Side-chain replacements in a minibinder for 4a-hydroxytetrahydrobiopterin dehydratase

Target, 4a-hydroxytetrahydrobiopterin dehydratase from Nitrobacteraceae: MAFEALFAKDLAKDLDKTPASLDELRTRVFYALQRHPLCRQVEFDIVSTPRTRRTNWTVSLHSVQPGALWTAHEIVADIQEAYELAAAA

Starting binder, 94 residues: SEEDEPVQRFIIEVENDDFDIEIDLLEREDGSYILELELIPKKGKKGKKEKEITLPKKGTKEEMQKFIDKFGKLIKKGDDDELLKTIKKFFLNQ

In silico complex, binder last:
Amino acid sequence: MAFEALFAKDLAKDLDKTPASLDELRTRVFYALQRHPLCRQVEFDIVSTPRTRRTNWTVSLHSVQPGALWTAHEIVADIQEAYELAAAA
Amino acid sequence: SEEDEPVQRFIIEVENDDFDIEIDLLEREDGSYILELELIPKKGKKGKKEKEITLPKKGTKEEMQKFIDKFGKLIKKGDDDELLKTIKKFFLNQ
């Protein structure tokens, strides 16, 4: 049972994420970025990354402001820990 | 191998009057980063486009952060010569 218990914990960690649509992720990212003065003018798109281990999505940042890039990625990383991109139909 | 898969990916797509630029920054499991940059001239006028893709550059988070912050300032400034010099310097120091 130790093998199955360890495997189940890894699956439960992945399954703890809430599935979200592309539009829902965009909305959550947008409002999270708006709360930070350095990130208010950052524009972005949601990008599927099925080959990354921690998350199956990221953002492509389109507007670069000095000092905003790493803050924006930290904000996005917090959302990535809670939400996964649901399969699109 | 399991180390072929990055743990996280960061994408920056920016432009000025002369270039479209994509930065792809991959976090590895050991906390190091790989950065690749694609530079696409907008003024491949008359239908000609000559894009450049750098070889991947490995480095620390701090090295990548410093480059990306400087890159962001130079893109907003619109100084192509300084931008290209900064890119060249970063990738030649591999």

The site comprises a target strand running from Thr58 to Leu61, the loops on either side, and a helix bearing Leu69, Trp70 and His73. The binder's first strand pairs with the target strand, while its other strands and first helix face the target helix. All structures and outcomes here come from prediction, with no affinity measured. Each step makes one replacement in the incumbent, the best binder so far.

Step 1 is Gln65Met, in the binder's first helix. With the incumbent as the baseline, it leaves predicted affinity about level. Glutamine and methionine both rest against target Trp70, so the polar amide seems dispensable and a greasier side chain seems to add little. Gln65 stays.

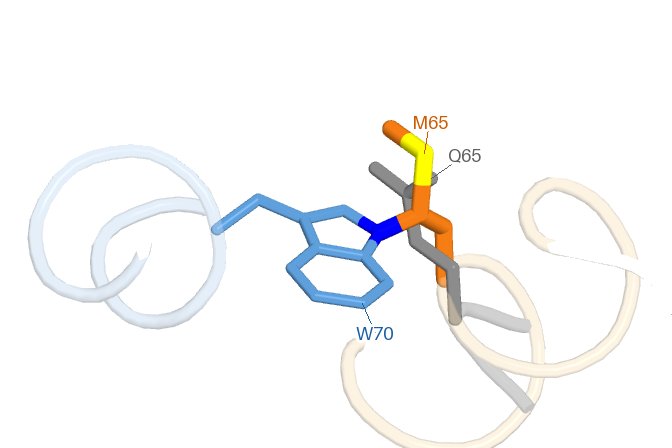
Gln65Met beside target Trp70, with the old side chain in gray, the new one in orange and the target in blue. The close-ups each come from a single predicted structure, whose polar contacts are dashed; the description keeps to bonds found in a majority of the models.

Step 2 is Phe10Leu, in the first strand. The variant is predicted to be a worse binder than the incumbent. Phe10 lies against target His73, whereas the leucine variant cannot be placed reliably on the target. Leucine is hydrophobic too, which suggests that the ring's size or flat shape matters. Phe10 is kept.

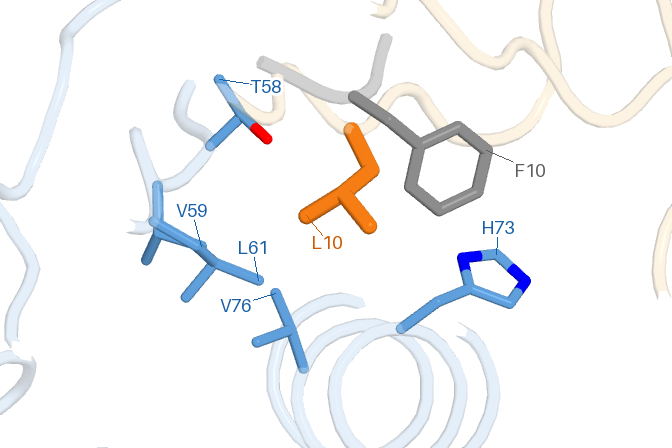
Phe10Leu with target Thr58, Val59, Leu61, His73 and Val76.

Step 3 is Phe10Arg, at the same strand position. What it produces in the model is much weaker binding. The ring that met target His73 gives way to a flexible, charged side chain, and the complex becomes uncertain. Burying a charge between the target's strand and helix is probably costly. The replacement is dropped.

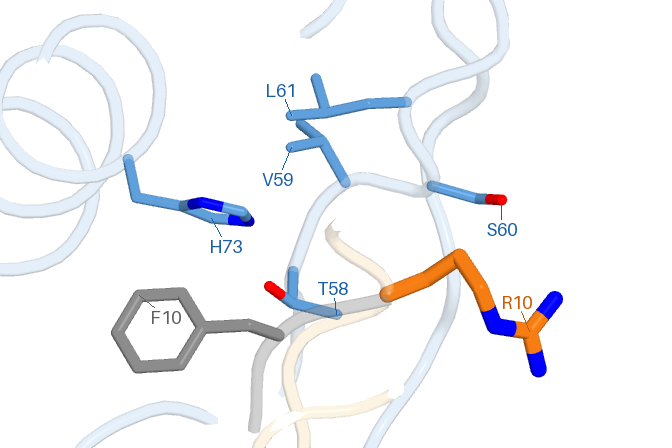
Phe10Arg, overlaid on the earlier pose, with target Thr58, Val59, Ser60, Leu61 and His73.

Step 4 is Ile68Phe, in the first helix. With this replacement, predicted binding is essentially unchanged. Isoleucine touches target Leu69, and phenylalanine reaches Trp70 as well. Elsewhere, binder Gln8 and Arg9 gain hydrogen bonds to target Glu81 and Gln80, and binder Leu25 meets target His73. The ring is accommodated, but the added contacts bring no clear benefit. Ile68 stays.

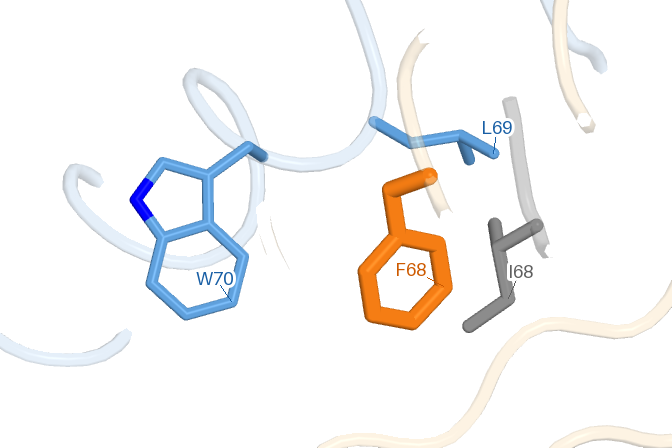
Ile68Phe with target Leu69 and Trp70.

Step 5 is Met64Glu, also in that helix. Carrying it, the binder is predicted to bind worse than the incumbent. Methionine only grazes target Trp70, yet with glutamate no dependable binding mode emerges. A carboxylate may sit poorly beside the indole, or may disturb the binder's own packing. Met64 is retained.

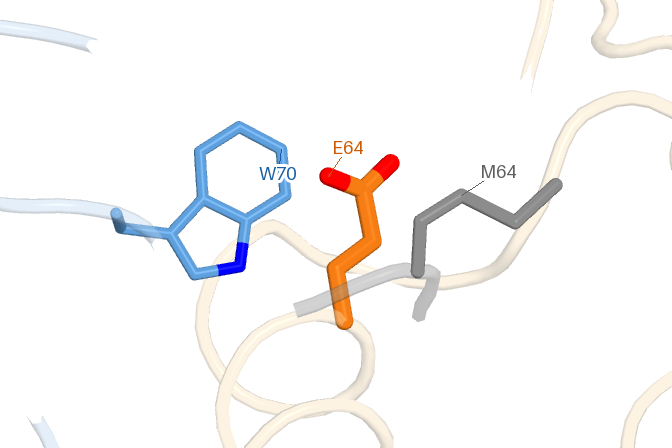
Met64Glu, overlaid on the earlier pose, beside target Trp70.

Step 6 is Glu5Leu, in the loop before the first strand. Predicted binding by this variant resembles that of the incumbent. Glutamate touches target Arg51 and Arg53, leucine only Arg53, and binder Val14 loses touch with target Val64. An acid looks a natural partner for these arginines, but its charge apparently contributes little. Glu5 stays.

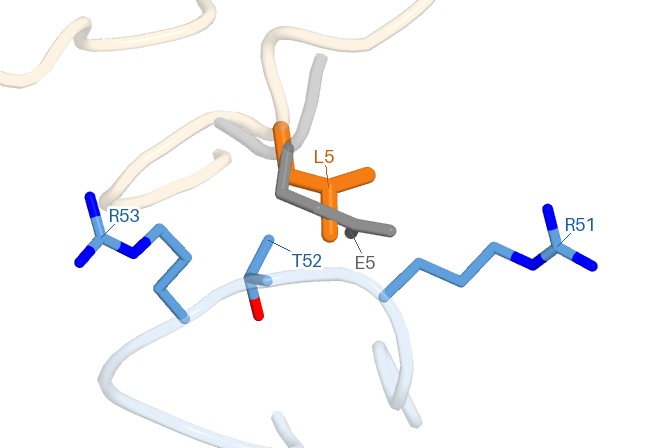
Glu5Leu with target Arg51, Thr52 and Arg53.

Step 7 is Ile11Ala, in the first strand. Relative to the incumbent, it sharply lowers predicted affinity. Ile11 covers target Val47, Thr58 and Ser60, and its backbone hydrogen-bonds to target Leu61. The alanine variant has no well-defined placement. Alanine could make the same backbone bond, so the likely losses are hydrophobic cover and isoleucine's preference for strands. Ile11 is kept.

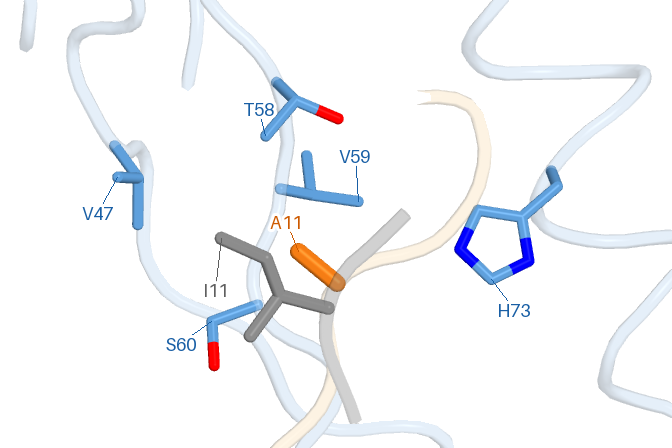
Ile11Ala, overlaid on the earlier pose, with target Val47, Thr58, Val59, Ser60 and His73.

Step 8 is Lys48Glu, in a binder loop. The variant is computed to be about as good a binder as the incumbent. Neither residue makes lasting contact with the target, which probably explains why reversing the charge matters so little. Contacts shift elsewhere to no net effect: binder Glu29, for example, gains a salt bridge to target Arg54, while binder Ile11 leaves target Val47. Lys48 stays.

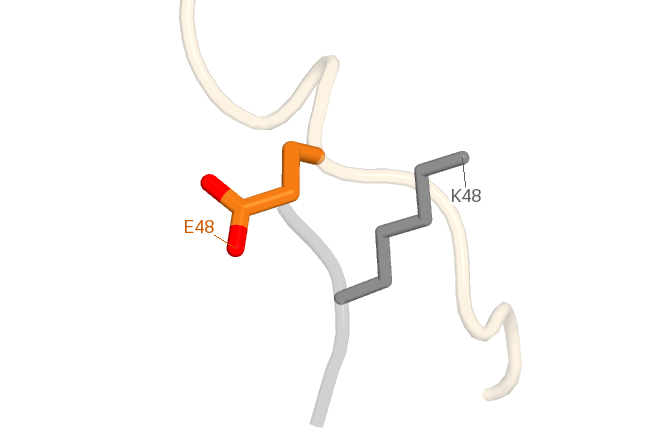
Lys48Glu, with the old binder overlaid on the new pose and no target residue near enough to draw.

Step 9 is Tyr33Ser, in the third strand. The predicted result is weaker binding. Tyrosine lies against target Trp70, but serine holds no contact with the target, and binder Ile11 and Val14 lose their contacts with target Val47 and Val64. The large ring plausibly both covers the tryptophan and steadies the sheet against the site. Tyr33 is retained.

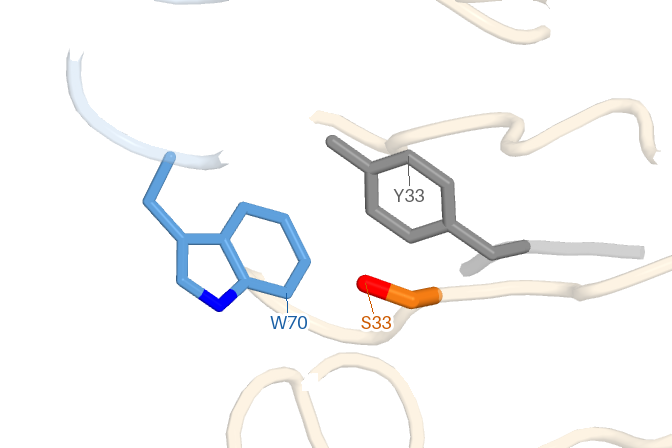
Tyr33Ser beside target Trp70.

Step 10 is Lys76Arg, in the first helix. Were it adopted, binding would be expected to stay much the same. Both side chains lean on target Pro66. A proline ring offers a nonpolar surface and no charge to pair with, so either long side chain seems to serve. Lys76 stays.

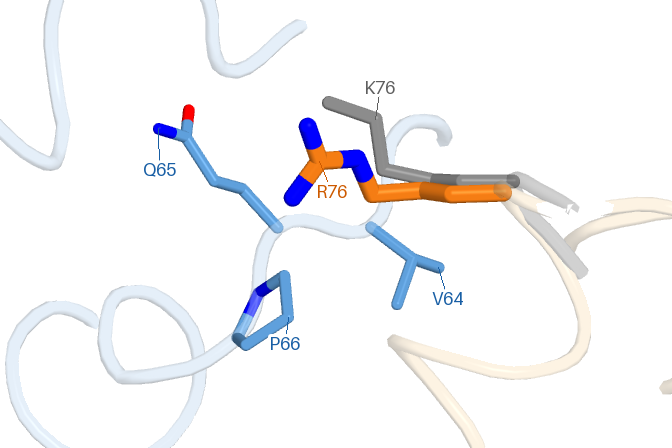
Lys76Arg with target Val64, Gln65 and Pro66.

Step 11 is Pro6Ile, just before the first strand. Carrying it, the binder is predicted to bind better than the incumbent. Both residues make a backbone hydrogen bond with target Arg53. Elsewhere, binder Leu25 gains contact with target His73, and binder Glu5 loses its packing against Arg53. These contacts do not readily explain the gain, though removing proline may let the backbone extend more comfortably into the strand. This variant becomes the incumbent.

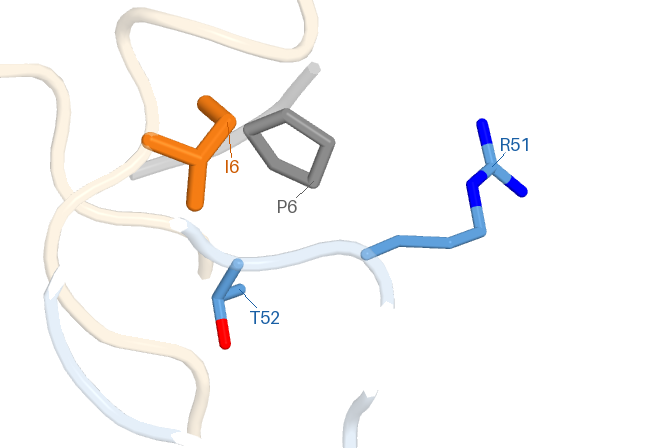
Pro6Ile with target Arg51 and Thr52.

Step 12 is Gln8Ala, in the first strand. Predicted binding by this variant surpasses that of the incumbent. Glutamine touches target Ala77 and Gln80 and hydrogen-bonds to the latter, whereas alanine only brushes target Thr52, Arg54 and Thr55. Binder Glu13 gains a hydrogen bond to target His62. A small side chain may let the strand settle more snugly, which would outweigh the lost polar contact. Ala8 is carried forward alongside Ile6.

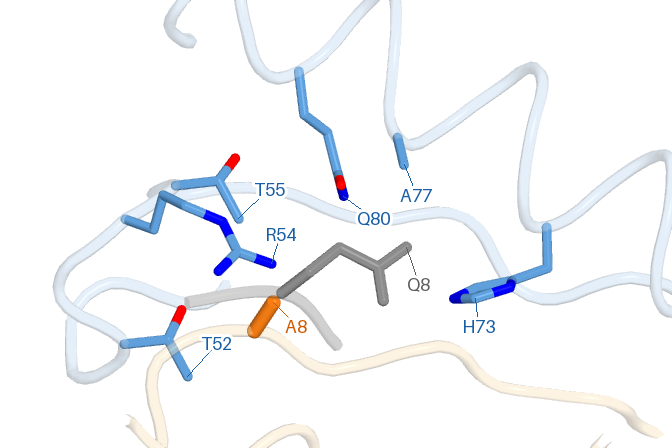
Gln8Ala with target Thr52, Arg54, Thr55, His73, Ala77 and Gln80.

Step 13 is Val14Tyr, further along that strand. Against the new incumbent, it lowers predicted affinity. Valine sits against target Ser63, while tyrosine merely skims Val64. Binder Ile6 gains a backbone bond to target Arg53, but binder Phe10, Leu25 and Ile68 lose contact with target Ala72, His73 and Trp70, respectively. The bulky ring seems to nudge the binder away from the target helix. Val14 is kept.

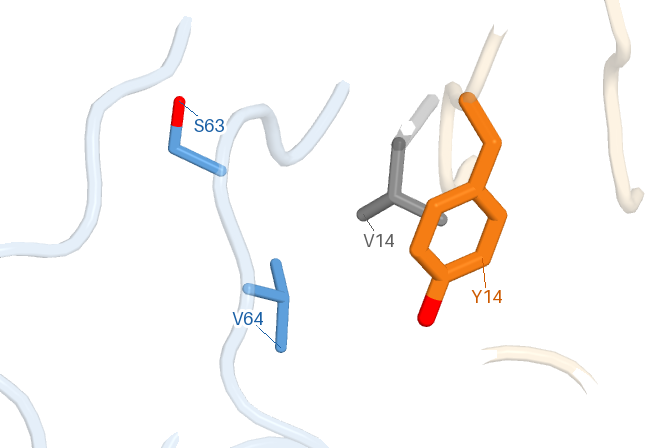
Val14Tyr with target Ser63 and Val64.

Step 14 is Glu15Pro, at the next strand position. The variant is predicted to be a far worse binder than the incumbent. Glutamate has only a glancing contact with target Val64, yet the proline variant finds no convincing position on the target. The likely cause is the backbone: proline lacks an amide hydrogen and can distort a strand. Glu15 stays.

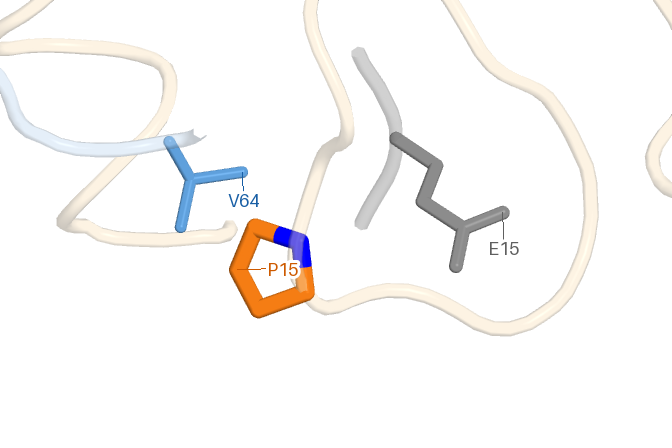
Glu15Pro, overlaid on the earlier pose, beside target Val64.

Step 15 is Phe10Tyr, in the first strand. What it produces is much weaker predicted binding. In the incumbent, Phe10 nestles among target Val59, Leu61, Ala72, His73 and Val76; with tyrosine, the modelled arrangement is unreliable. This mostly nonpolar pocket probably has neither room nor a partner for a hydroxyl. Taken with leucine and arginine, the result points to a close fit for an unadorned phenyl ring. Phe10 is retained.

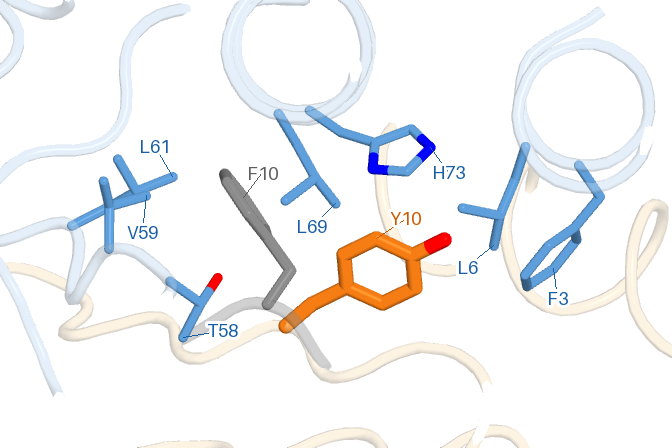
Phe10Tyr with target residues including Val59, Leu61, Leu69 and His73.

Step 16 is Met64Asp, in the first helix. If it were kept, binding would be expected to suffer severely. Methionine now rests on target Trp70, and the aspartate variant cannot be positioned with any assurance. As with glutamate, an acid seems a poor substitute for nonpolar contact here, and aspartate is also a weak helix former. Met64 stays.

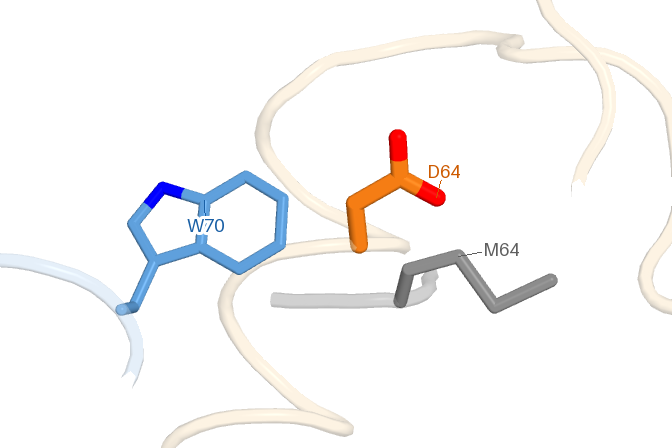
Met64Asp, overlaid on the earlier pose, beside target Trp70.

Step 17 is Ile68Leu, in the same helix. With it, the binder is modelled as binding better than the incumbent. Both isomers touch target Leu69 and Trp70. Elsewhere, binder Val7 gains a backbone bond to target Arg53, and binder Ala8 and Val14 settle against target Arg54 and Val64. Since the larger phenylalanine brought no gain earlier, the benefit may come from leucine's shape and its ease in a helix. Leu68 joins Ile6 and Ala8 in the incumbent.

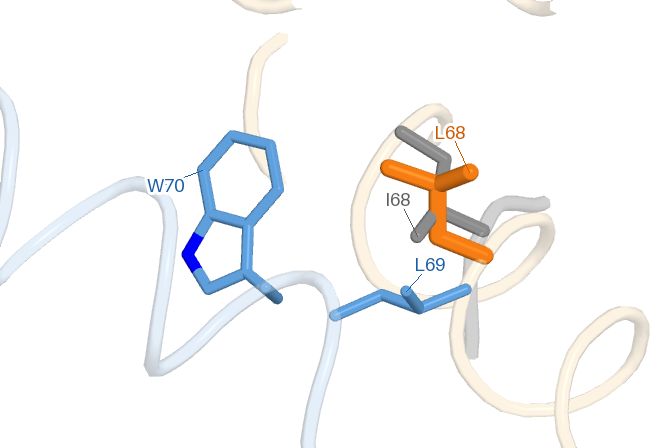
Ile68Leu with target Leu69 and Trp70.

Step 18 is Lys61Phe, also in the first helix. Predicted binding by this variant trails that of the incumbent. Lysine lies along target Trp70 and forms a salt bridge with target Glu74. Phenylalanine keeps the tryptophan contact but cannot pair with the acid, which probably accounts for the decline. Lys61 is kept.

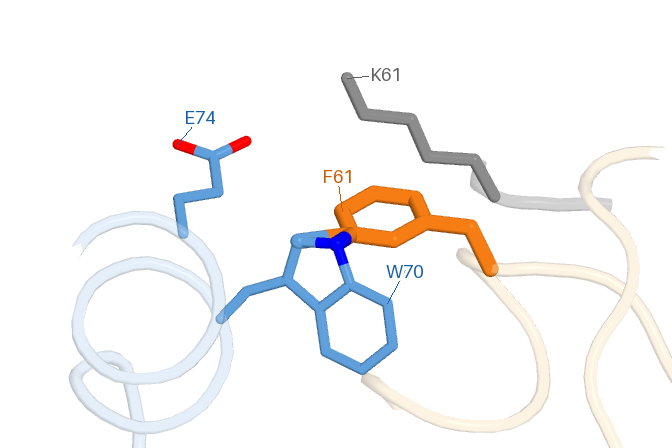
Lys61Phe with target Trp70 and Glu74.

Step 19 is Ala8Leu, in the first strand. With the incumbent as the baseline, it greatly lowers predicted affinity. Alanine sits against target Arg54, while leucine meets target Thr55 and Gln80. The backbone bond to target Arg53 passes from binder Val7 to Ile6, and binder Val14 leaves target Ser63. Leucine, like glutamine, may be too large for the strand to seat well. Ala8 stays.

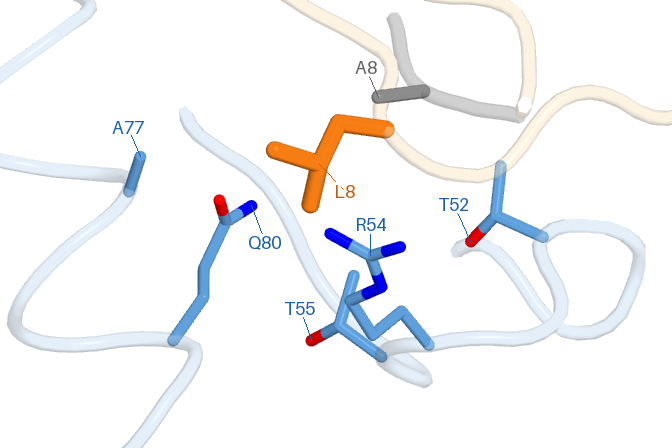
Ala8Leu with target Thr52, Arg54, Thr55, Ala77 and Gln80.

The best design overall carries Pro6Ile, Gln8Ala and Ile68Leu. It is predicted to bind far better than the starting binder, and its interface is modelled with confidence.

Final binder: SEEDEIVARFIIEVENDDFDIEIDLLEREDGSYILELELIPKKGKKGKKEKEITLPKKGTKEEMQKFLDKFGKLIKKGDDDELLKTIKKFFLNQ

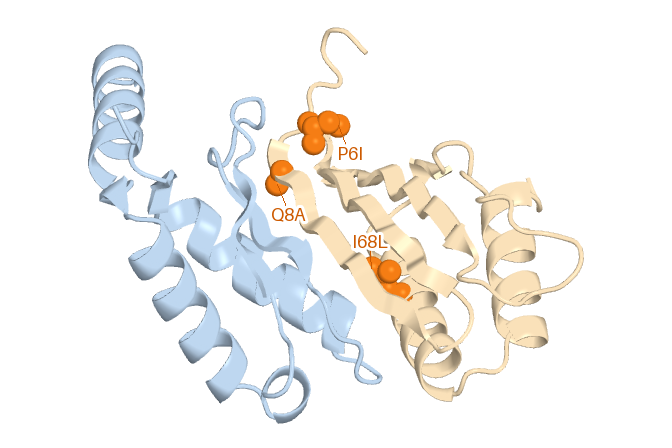
The final complex, with the target in pale blue, the binder in pale orange and the side chains changed from the start as orange spheres.

The predictions favor a binder whose first strand pairs with target Val59 and Leu61 and runs on beside the Arg53 and Arg54 loop. On that strand they favor phenylalanine at position 10, in the pocket by target His73, and isoleucine at 11, over target Val47, Thr58 and Ser60. Position 8 does best with a small alanine, position 14 with a compact valine, and position 6 with isoleucine in place of proline.

Around target Leu69 and Trp70, the predictions favor nonpolar and aromatic cover from binder Met64, Leu68 and Tyr33, with binder Lys61 supplying a positive charge for target Glu74. Binder positions 5, 48, 65 and 76 tolerate the replacements tried. The changes to avoid, on these predictions, are leucine, arginine or tyrosine at 10, bulk at 8 or 14, much smaller side chains at 11 or 33, proline at 15, an acid at 64, and loss of the charge at 61.